The binder covers a largely helical patch of the target, where the chain's opening stretch lies beside a leucine-rich helix end, with charged residues around them. The target is an antirepressor protein C-terminal domain-containing protein from Bacillota, possibly just one domain of it, and the binder is a nanobody. All structures and binding effects here are computed, not measured.

Target sequence: MNDVLNVTATQIDDMKHCIGFAIQRVKRGKYKAYRNRYIASDDNRGWDDLVSKGLARKQSFKNGSGENPQLYYLSEEGFRFLGGLLEVKITEMD

Starting nanobody: EVQLVESGGGVVQPGGSLRLSCVASRIDVSISTMAWYRQTPGNQRDWLATIGSRGGTRYADSVKGRFTVSRDNAKNTVYLQMNSLRPEDTALYYCRDLNSDYWGQGTLVTVSS

Modelled complex:
């Protein structure tokens, strides 16, 4: 866990896209994430690094094509980390 | 269009200090979340530090205690004070608004004995 605060620009951007973050949807310092998902066609090195750091989680799913698709999503700690960077309290919608 | 101009890079001995500047135009740093990154050849850009509109700062573990981010709203400028520099700090340094897709050309820091 000693590298939790060592992330790349791409990883930050991917976390924002995962939850659909847009500054225009922030209200009174809060953002309600209407989604929490990132689908990759295979294992993704950047997301696997976030998983190892406890900022994201991963699960496999089948799509019938023989590919190895992966679903990534932010953990509670991922929400807190990203929210700290953006100065926004991030919660899931309902 | 948004412009971010990094400057202040140079050659310094290990243990030395440098102060980087990032002058912004067409974006108001006082209401933005500004960040510093660095990149070495063949690697992705690593996040180093963030300063939010309310002045809160966060640092990557690799630079915590050695680097300090600050800003001067009157000059629309963000700074990165780098102390106790090490050879592994040699990189191209960028500033960026976290909500922008724009990257400047960066400023080069070389730490060599």
């Amino acid at each position: 866990m000693n590298d939790v605060l060592n992330v790349t620009a791409t990883q930050i951007d991917d976390m924002k896209h995962c939850i659909g973050f847009a500054i225009q949807r922030v209200k009174r310092g809060k953002y309600k994430a209407y989604r929490n998902r990132y689908i990759a066609s295979d294992d993704n090195r950047g997301w696997d690094d976030l998983v190892s750091k406890g900022l994201a989680r991963k699960q496999s799913f089948k799509n019938g094509s023989g590919e190895n698709p992966q679903l990534y999503y932010l953990s509670e700690e991922g929400f807190r980390f990203l929210g700290g960077l953006l100065e926004v309290k991030i919660t899931e919608m309902d | 269009e948004v412009q971010l101009v990094e400057s202040g890079g140079g050659v310094v001995q290990p243990g030395g200090s440098l102060r980087l500047s990032c002058v912004a135009s067409r974006i108001d740093v006082s209401i933005s979340t500004m960040a510093w990154y660095r990149q070495t050849p063949g690697n992705q850009r690593d996040w180093l530090a963030t300063i939010g509109s309310r002045g809160g700062t966060r640092y990557a573990d690799s630079v915590k205690g050695r680097f300090t981010v600050s800003r001067d709203n009157a000059k629309n400028t963000v700074y990165l004070q780098m102390n106790s520099l090490r050879p592994e700090d040699t990189a191209l340094y960028y500033c960026r608004d976290l909500n922008s897709d724009y990257w400047g050309q960066g400023t080069l820091v070389t730490v060599s004995s």

Numbering runs sequentially along each chain, without an antibody scheme. Each candidate carries substitutions in the nanobody and is compared with the parent, the best design so far.

Does asparagine in place of Arg58 improve the fit with the target? No, predicted binding worsens sharply. In the parent, this CDR2 arginine lies against the target's Gly84 and Leu85, while the candidate has no reliable placement. Asparagine may be too short to cover that helix end.

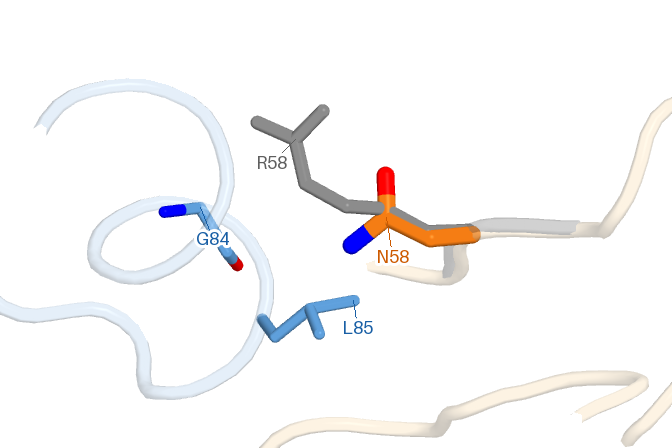
Asparagine (orange) in place of Arg58 (gray), overlaid on the parent's pose, with the target's Gly84 and Leu85 (blue). Dashes in these pictures mark polar contacts in a single prediction; the text goes by what most predictions agree on, which may be fewer bonds.

Does glycine in place of Ser100 help, hurt or make no difference? It hurts predicted binding, and the pose becomes uncertain. This CDR3 serine has no lasting contact with the target, so contacts do not explain the loss. Glycine may loosen the loop.

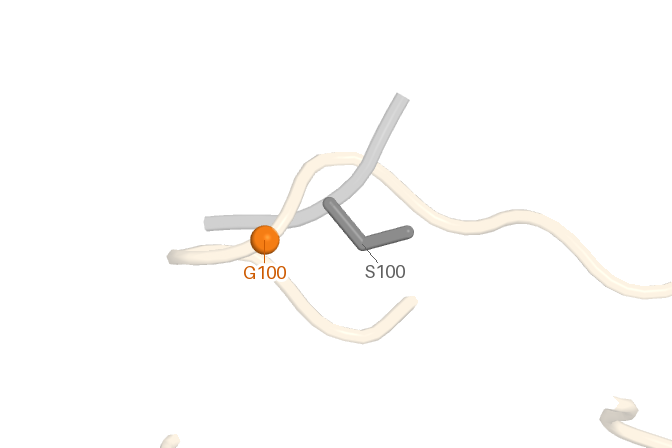
Glycine in place of Ser100, overlaid on the parent's pose, with no target residue close enough to show.

What is the effect of aspartate in place of Leu98? Strongly negative for predicted binding, with no dependable pose. The CDR3 leucine rests against the target's Leu85 and Leu86, and its backbone hydrogen-bonds to the target's Lys16. A charge is probably costly on that greasy surface.

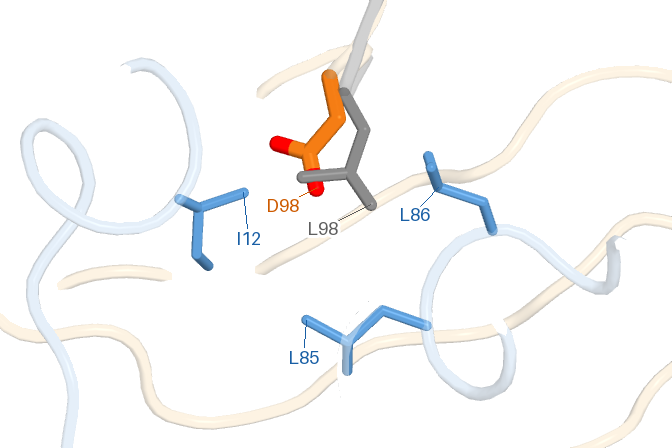
Aspartate in place of Leu98, overlaid on the parent's pose, near the target's Ile12, Leu85 and Leu86.

Will the target be bound less tightly with proline in place of Tyr59 and alanine in place of Asn99? Yes, less tightly, by prediction. CDR2 position 59 loses its faint contact with the target's Leu5. In CDR3, alanine settles against the target's Ile23, which asparagine only grazes. The binder's Arg54 also stops leaning on the target's Glu87. Neither substitution can be blamed alone.

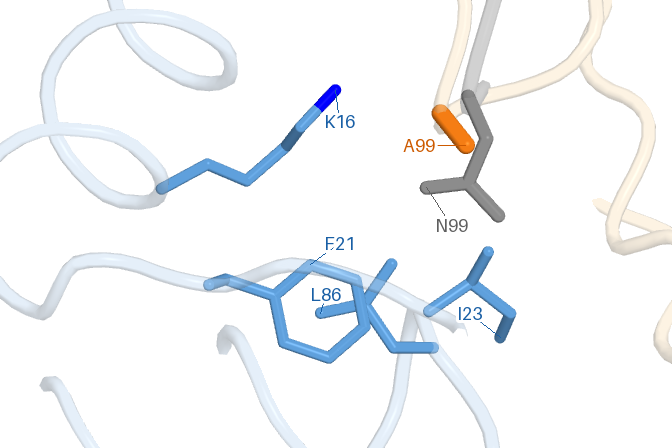
Alanine in place of Asn99, with the target's Lys16, Phe21, Ile23 and Leu86.

Does proline in place of Ser53 make a better match to the target? Yes, predicted binding improves greatly, and this candidate becomes the parent. Serine hydrogen-bonds to the target's Glu87, whereas proline simply rests against it, and the binder's Leu98 loses contact with the target's Leu85. A gain despite these losses suggests that proline steadies CDR2 in a useful shape.

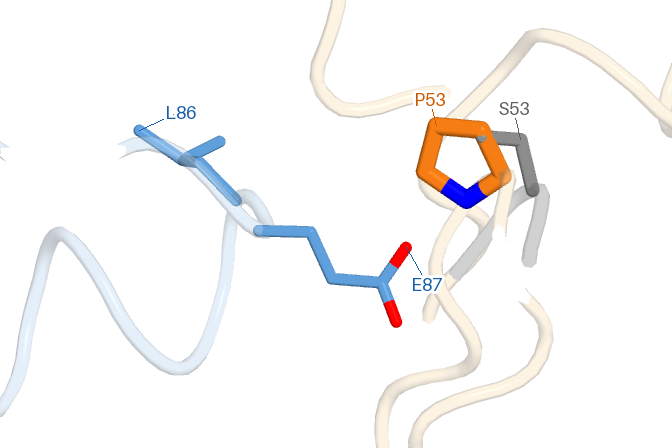
Proline in place of Ser53, with the target's Leu86 and Glu87.

How does histidine in place of Gly55 rate? It hurts predicted binding. Both residues only brush the target's Glu87, so the contacts offer no explanation. This CDR2 turn may need backbone angles that glycine adopts most easily.

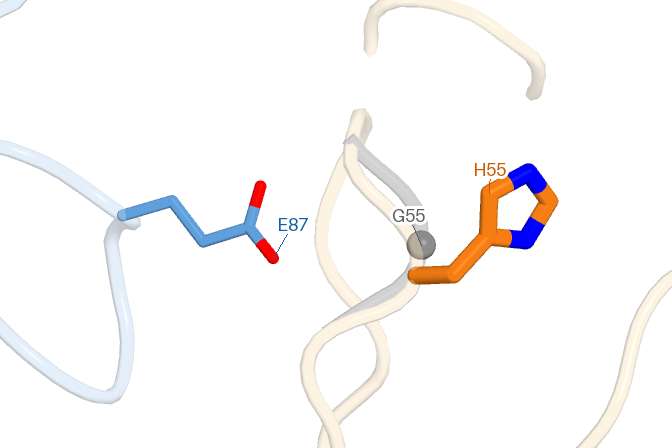
Histidine in place of Gly55, with the target's Glu87.

What is the effect of serine in place of Thr33 and threonine in place of Ser100? Positive for predicted binding, and both pass into the new parent. In CDR1, serine keeps threonine's contact with the target's Leu86 and adds a hydrogen bond to the backbone of the target's Leu85. Position 100 still makes no lasting contact, while framework Tyr37 gains one with the target's Ile12. The hydrogen bond may contribute, but the substitutions are not tested separately.

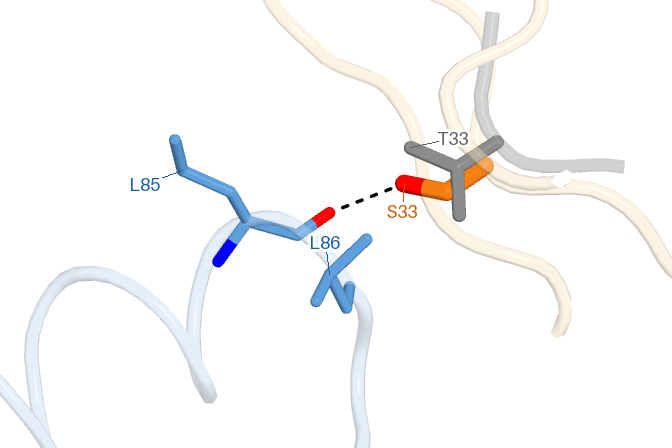
Serine in place of Thr33, with the target's Leu85 and Leu86.

Will binding weaken with methionine in place of Ser33 and lysine in place of Arg54? Yes, the predicted drop is large. Methionine reaches the target's Leu86 and Glu87 but forfeits the hydrogen bond to its Leu85. Lysine loses arginine's hydrogen bonds with the target's Glu87, and the binder's Pro53 slips off that residue too. New framework contacts do not compensate, and keeping the positive charge seems insufficient in this pairing.

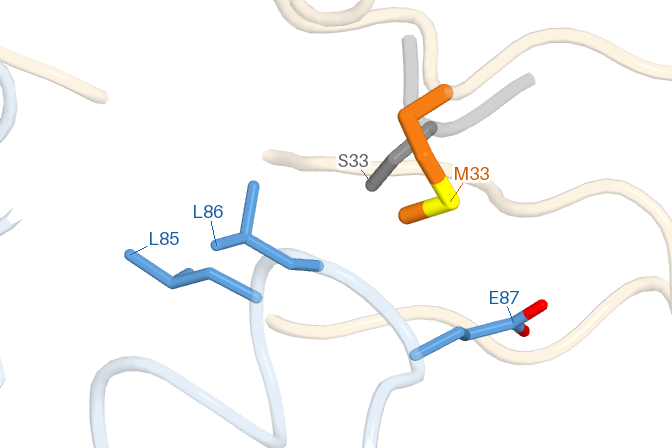
Methionine in place of Ser33, with the target's Leu85, Leu86 and Glu87.

Do phenylalanine in place of Gly52 and asparagine in place of Arg58 improve complementarity? No, predicted binding is much worse, and the nanobody docks differently. These CDR2 positions leave the target's Gly84, Leu85 and Glu87. Phenylalanine now meets its Ile39, Ala40 and Ser41, and asparagine hydrogen-bonds to its Glu67. Asparagine has already fared badly alone, so the ring's share is unclear.

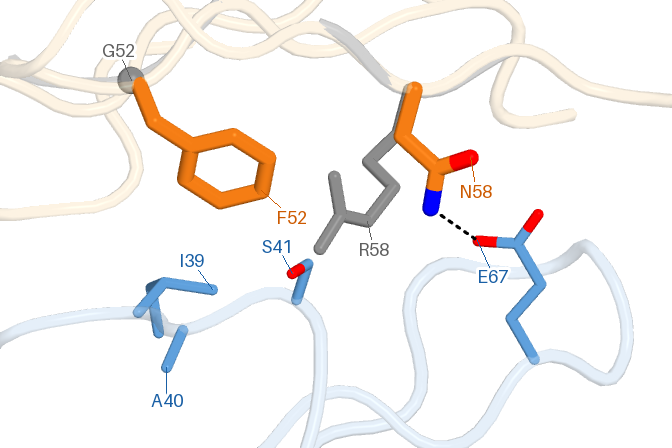
Phenylalanine in place of Gly52 and asparagine in place of Arg58, with the parent overlaid on the new pose, near the target's Ile39, Ala40, Ser41 and Glu67.

Do serine in place of Gly52 and glutamine in place of Gly55 help or hurt? They hurt predicted binding. Both glycines only skim the target's Glu87. Serine hydrogen-bonds to it and glutamine drifts clear, but the binder's Arg54 and Gly56 each lose a hydrogen bond with it. Framework Gln44 gains one with the target's Thr8. The added side chains may disturb CDR2's existing grip.

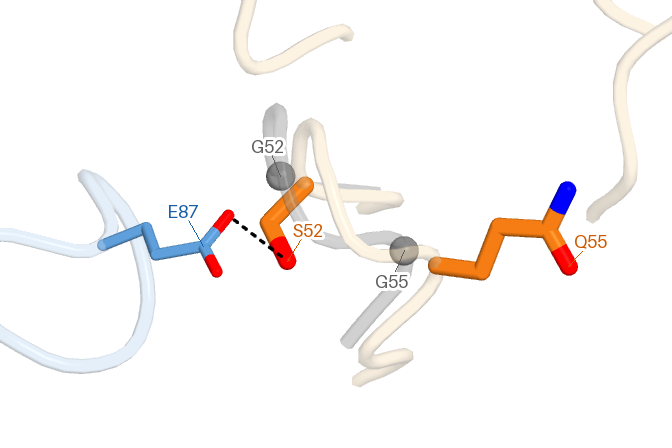
Serine in place of Gly52 and glutamine in place of Gly55, with the target's Glu87.

What is the effect of arginine in place of Gly52 and valine in place of Asn99? Strongly negative in the prediction. Arginine hydrogen-bonds to the target's Gly84 backbone and lies along its Leu85 and Glu87, while valine keeps asparagine's contact with its Ile23. However, the binder's Arg54 and Gly56 again lose hydrogen bonds to Glu87, and its Ser33 leaves the target's Leu86. Crowding at position 52 is plausible but not isolated.

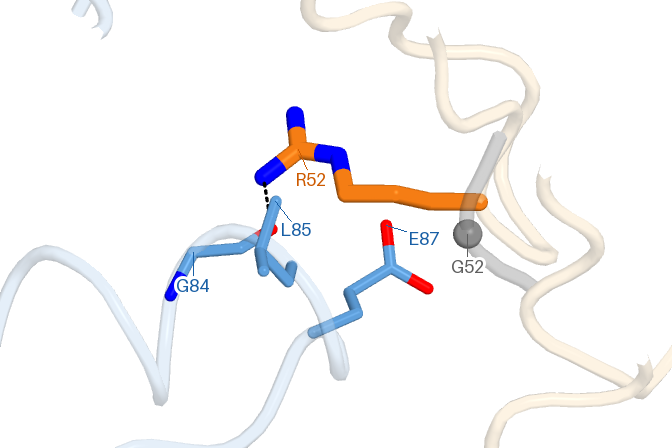
Arginine in place of Gly52, with the target's Gly84, Leu85 and Glu87.

Will the target be held less tightly with phenylalanine in place of Leu98? Yes, predicted binding falls. The backbone hydrogen bond to the target's Lys16 survives, and the ring adds contact with its Leu85 and Leu86. Yet the binder's Ser33 and Tyr37 lose the target's Leu86 and Ile12, respectively. The larger side chain may push its neighbours away.

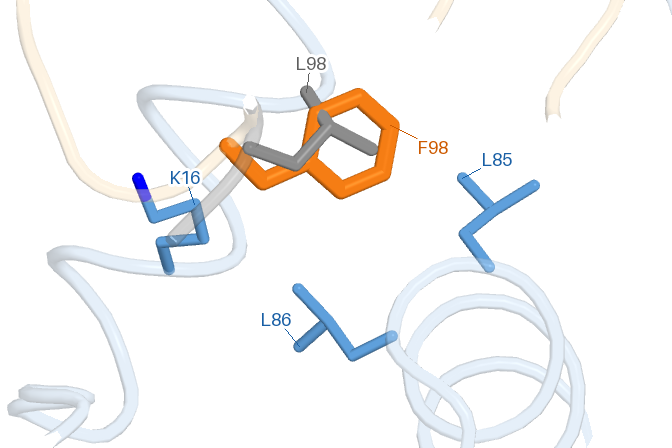
Phenylalanine in place of Leu98, with the target's Lys16, Leu85 and Leu86.

Does glutamate in place of Pro53 improve the interface? No, predicted binding worsens greatly, and no trustworthy pose emerges. Proline sits against the target's Glu87. Glutamate probably both relaxes the loop and brings like charges together.

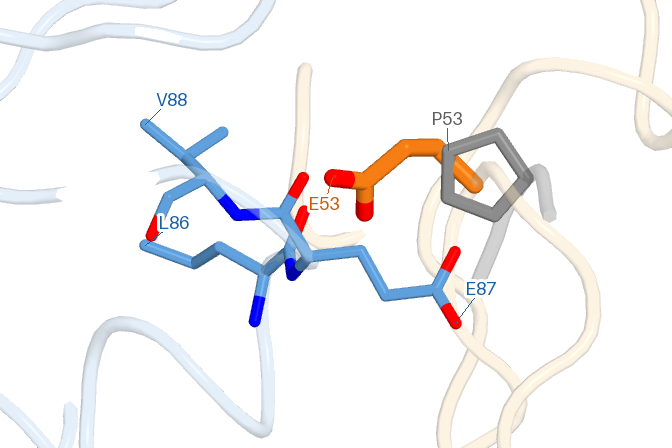
Glutamate in place of Pro53, overlaid on the parent's pose, near the target's Leu86, Glu87 and Val88.

How do leucine in place of Thr57 and phenylalanine in place of Asn99 rate? They help predicted binding, and both are carried forward. CDR2 position 57 has no stable target contact before or after. Phenylalanine keeps the contact with the target's Ile23 and extends to its Leu86, though framework Ser62 loses a hydrogen bond to the target's Asn6. A ring spanning these nonpolar residues could explain the gain, but leucine may contribute indirectly.

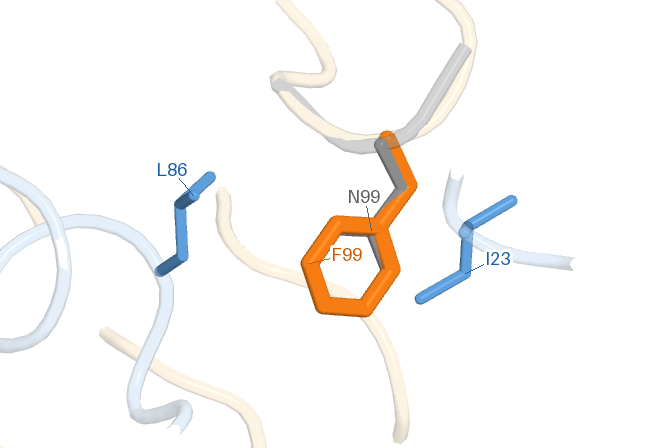
Phenylalanine in place of Asn99, with the target's Ile23 and Leu86.

What is the effect of phenylalanine in place of Thr50 and glutamate in place of Asp101? Strongly negative for predicted binding. In CDR2, the ring extends threonine's contact with the target's Leu85 to its Glu87. In CDR3, glutamate lies against the target's Lys16, keeping aspartate's salt bridge to it and the like-charge approach to the target's Asp13. The binder's Ser33, Gln44 and Ser62 lose contacts with the target's Leu86, Thr10 and Asn6, respectively, although Gln44 gains a hydrogen bond to its Thr8. The extra bulk may shift the whole interface.

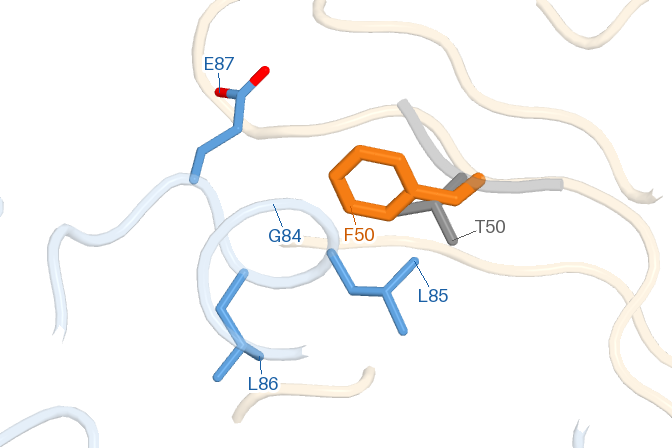
Phenylalanine in place of Thr50, with the target's Gly84, Leu85, Leu86 and Glu87.

Will binding weaken with glutamine in place of Arg54 and serine in place of Leu98? Yes, greatly by prediction, and the placement becomes unreliable. In the parent, arginine hydrogen-bonds to the target's Glu87 and leucine touches its Leu86. Losing either the long charged side chain or the nonpolar one could be responsible.

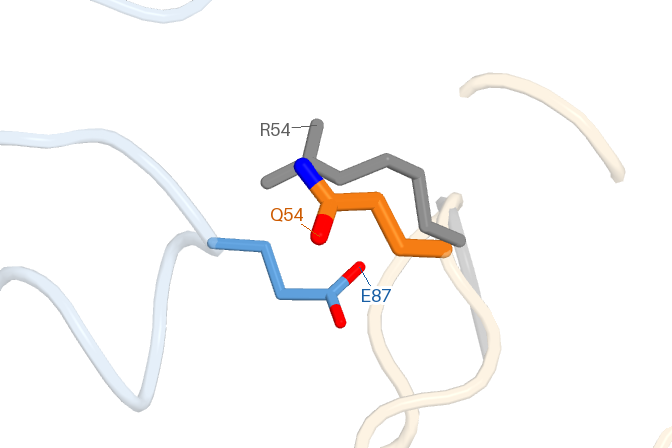
Glutamine in place of Arg54, overlaid on the parent's pose, with the target's Glu87.

Which design comes out best? The one that adds Ser33, Pro53, Leu57, Phe99 and Thr100 to the starting nanobody. Its predicted binding is far better than at the start, and its interface is modelled with confidence.

Final nanobody: EVQLVESGGGVVQPGGSLRLSCVASRIDVSISSMAWYRQTPGNQRDWLATIGPRGGLRYADSVKGRFTVSRDNAKNTVYLQMNSLRPEDTALYYCRDLFTDYWGQGTLVTVSS

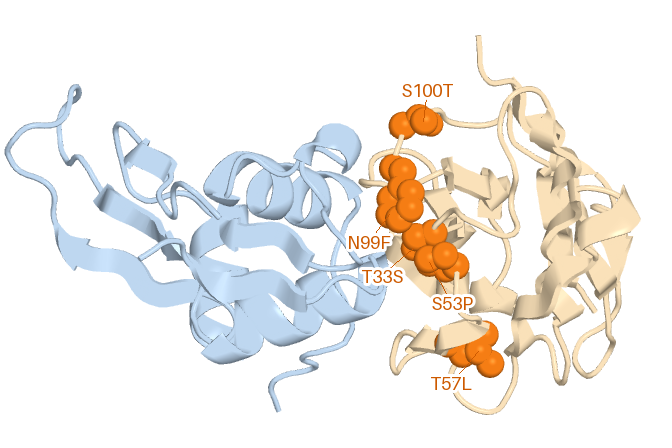
The final complex, with the target pale blue, the binder pale orange and the substituted side chains as orange spheres.

What does this target want from a binder? The predictions favor nonpolar cover for its Ile23, Leu85 and Leu86, supplied by the binder's Leu98 and Phe99, with small Ser33 and Thr50 alongside and long Arg58 over the helix end. Around the target's Glu87, they favor rigid Pro53, hydrogen-bonding Arg54 and glycines at binder positions 52, 55 and 56.

The binder's Arg96 and Asp101 form modelled salt bridges with the target's Asp13 and Lys16. Framework Tyr37, Gln44, Arg45, Trp47, Asp61, Ser62 and Trp103 hold the target's opening stretch through nonpolar contact and hydrogen bonds, though none is varied here.

In the binder, the predictions argue against acidic residues at 53 or 98, a ring at 98, asparagine at 58, histidine at 55 and glycine at 100. Paired substitutions also cast doubt on added bulk at 33, 50 or 52 and on replacing Arg54. They favor new contacts that leave the hydrogen bonds and packing around the target's Leu85, Leu86 and Glu87 largely in place.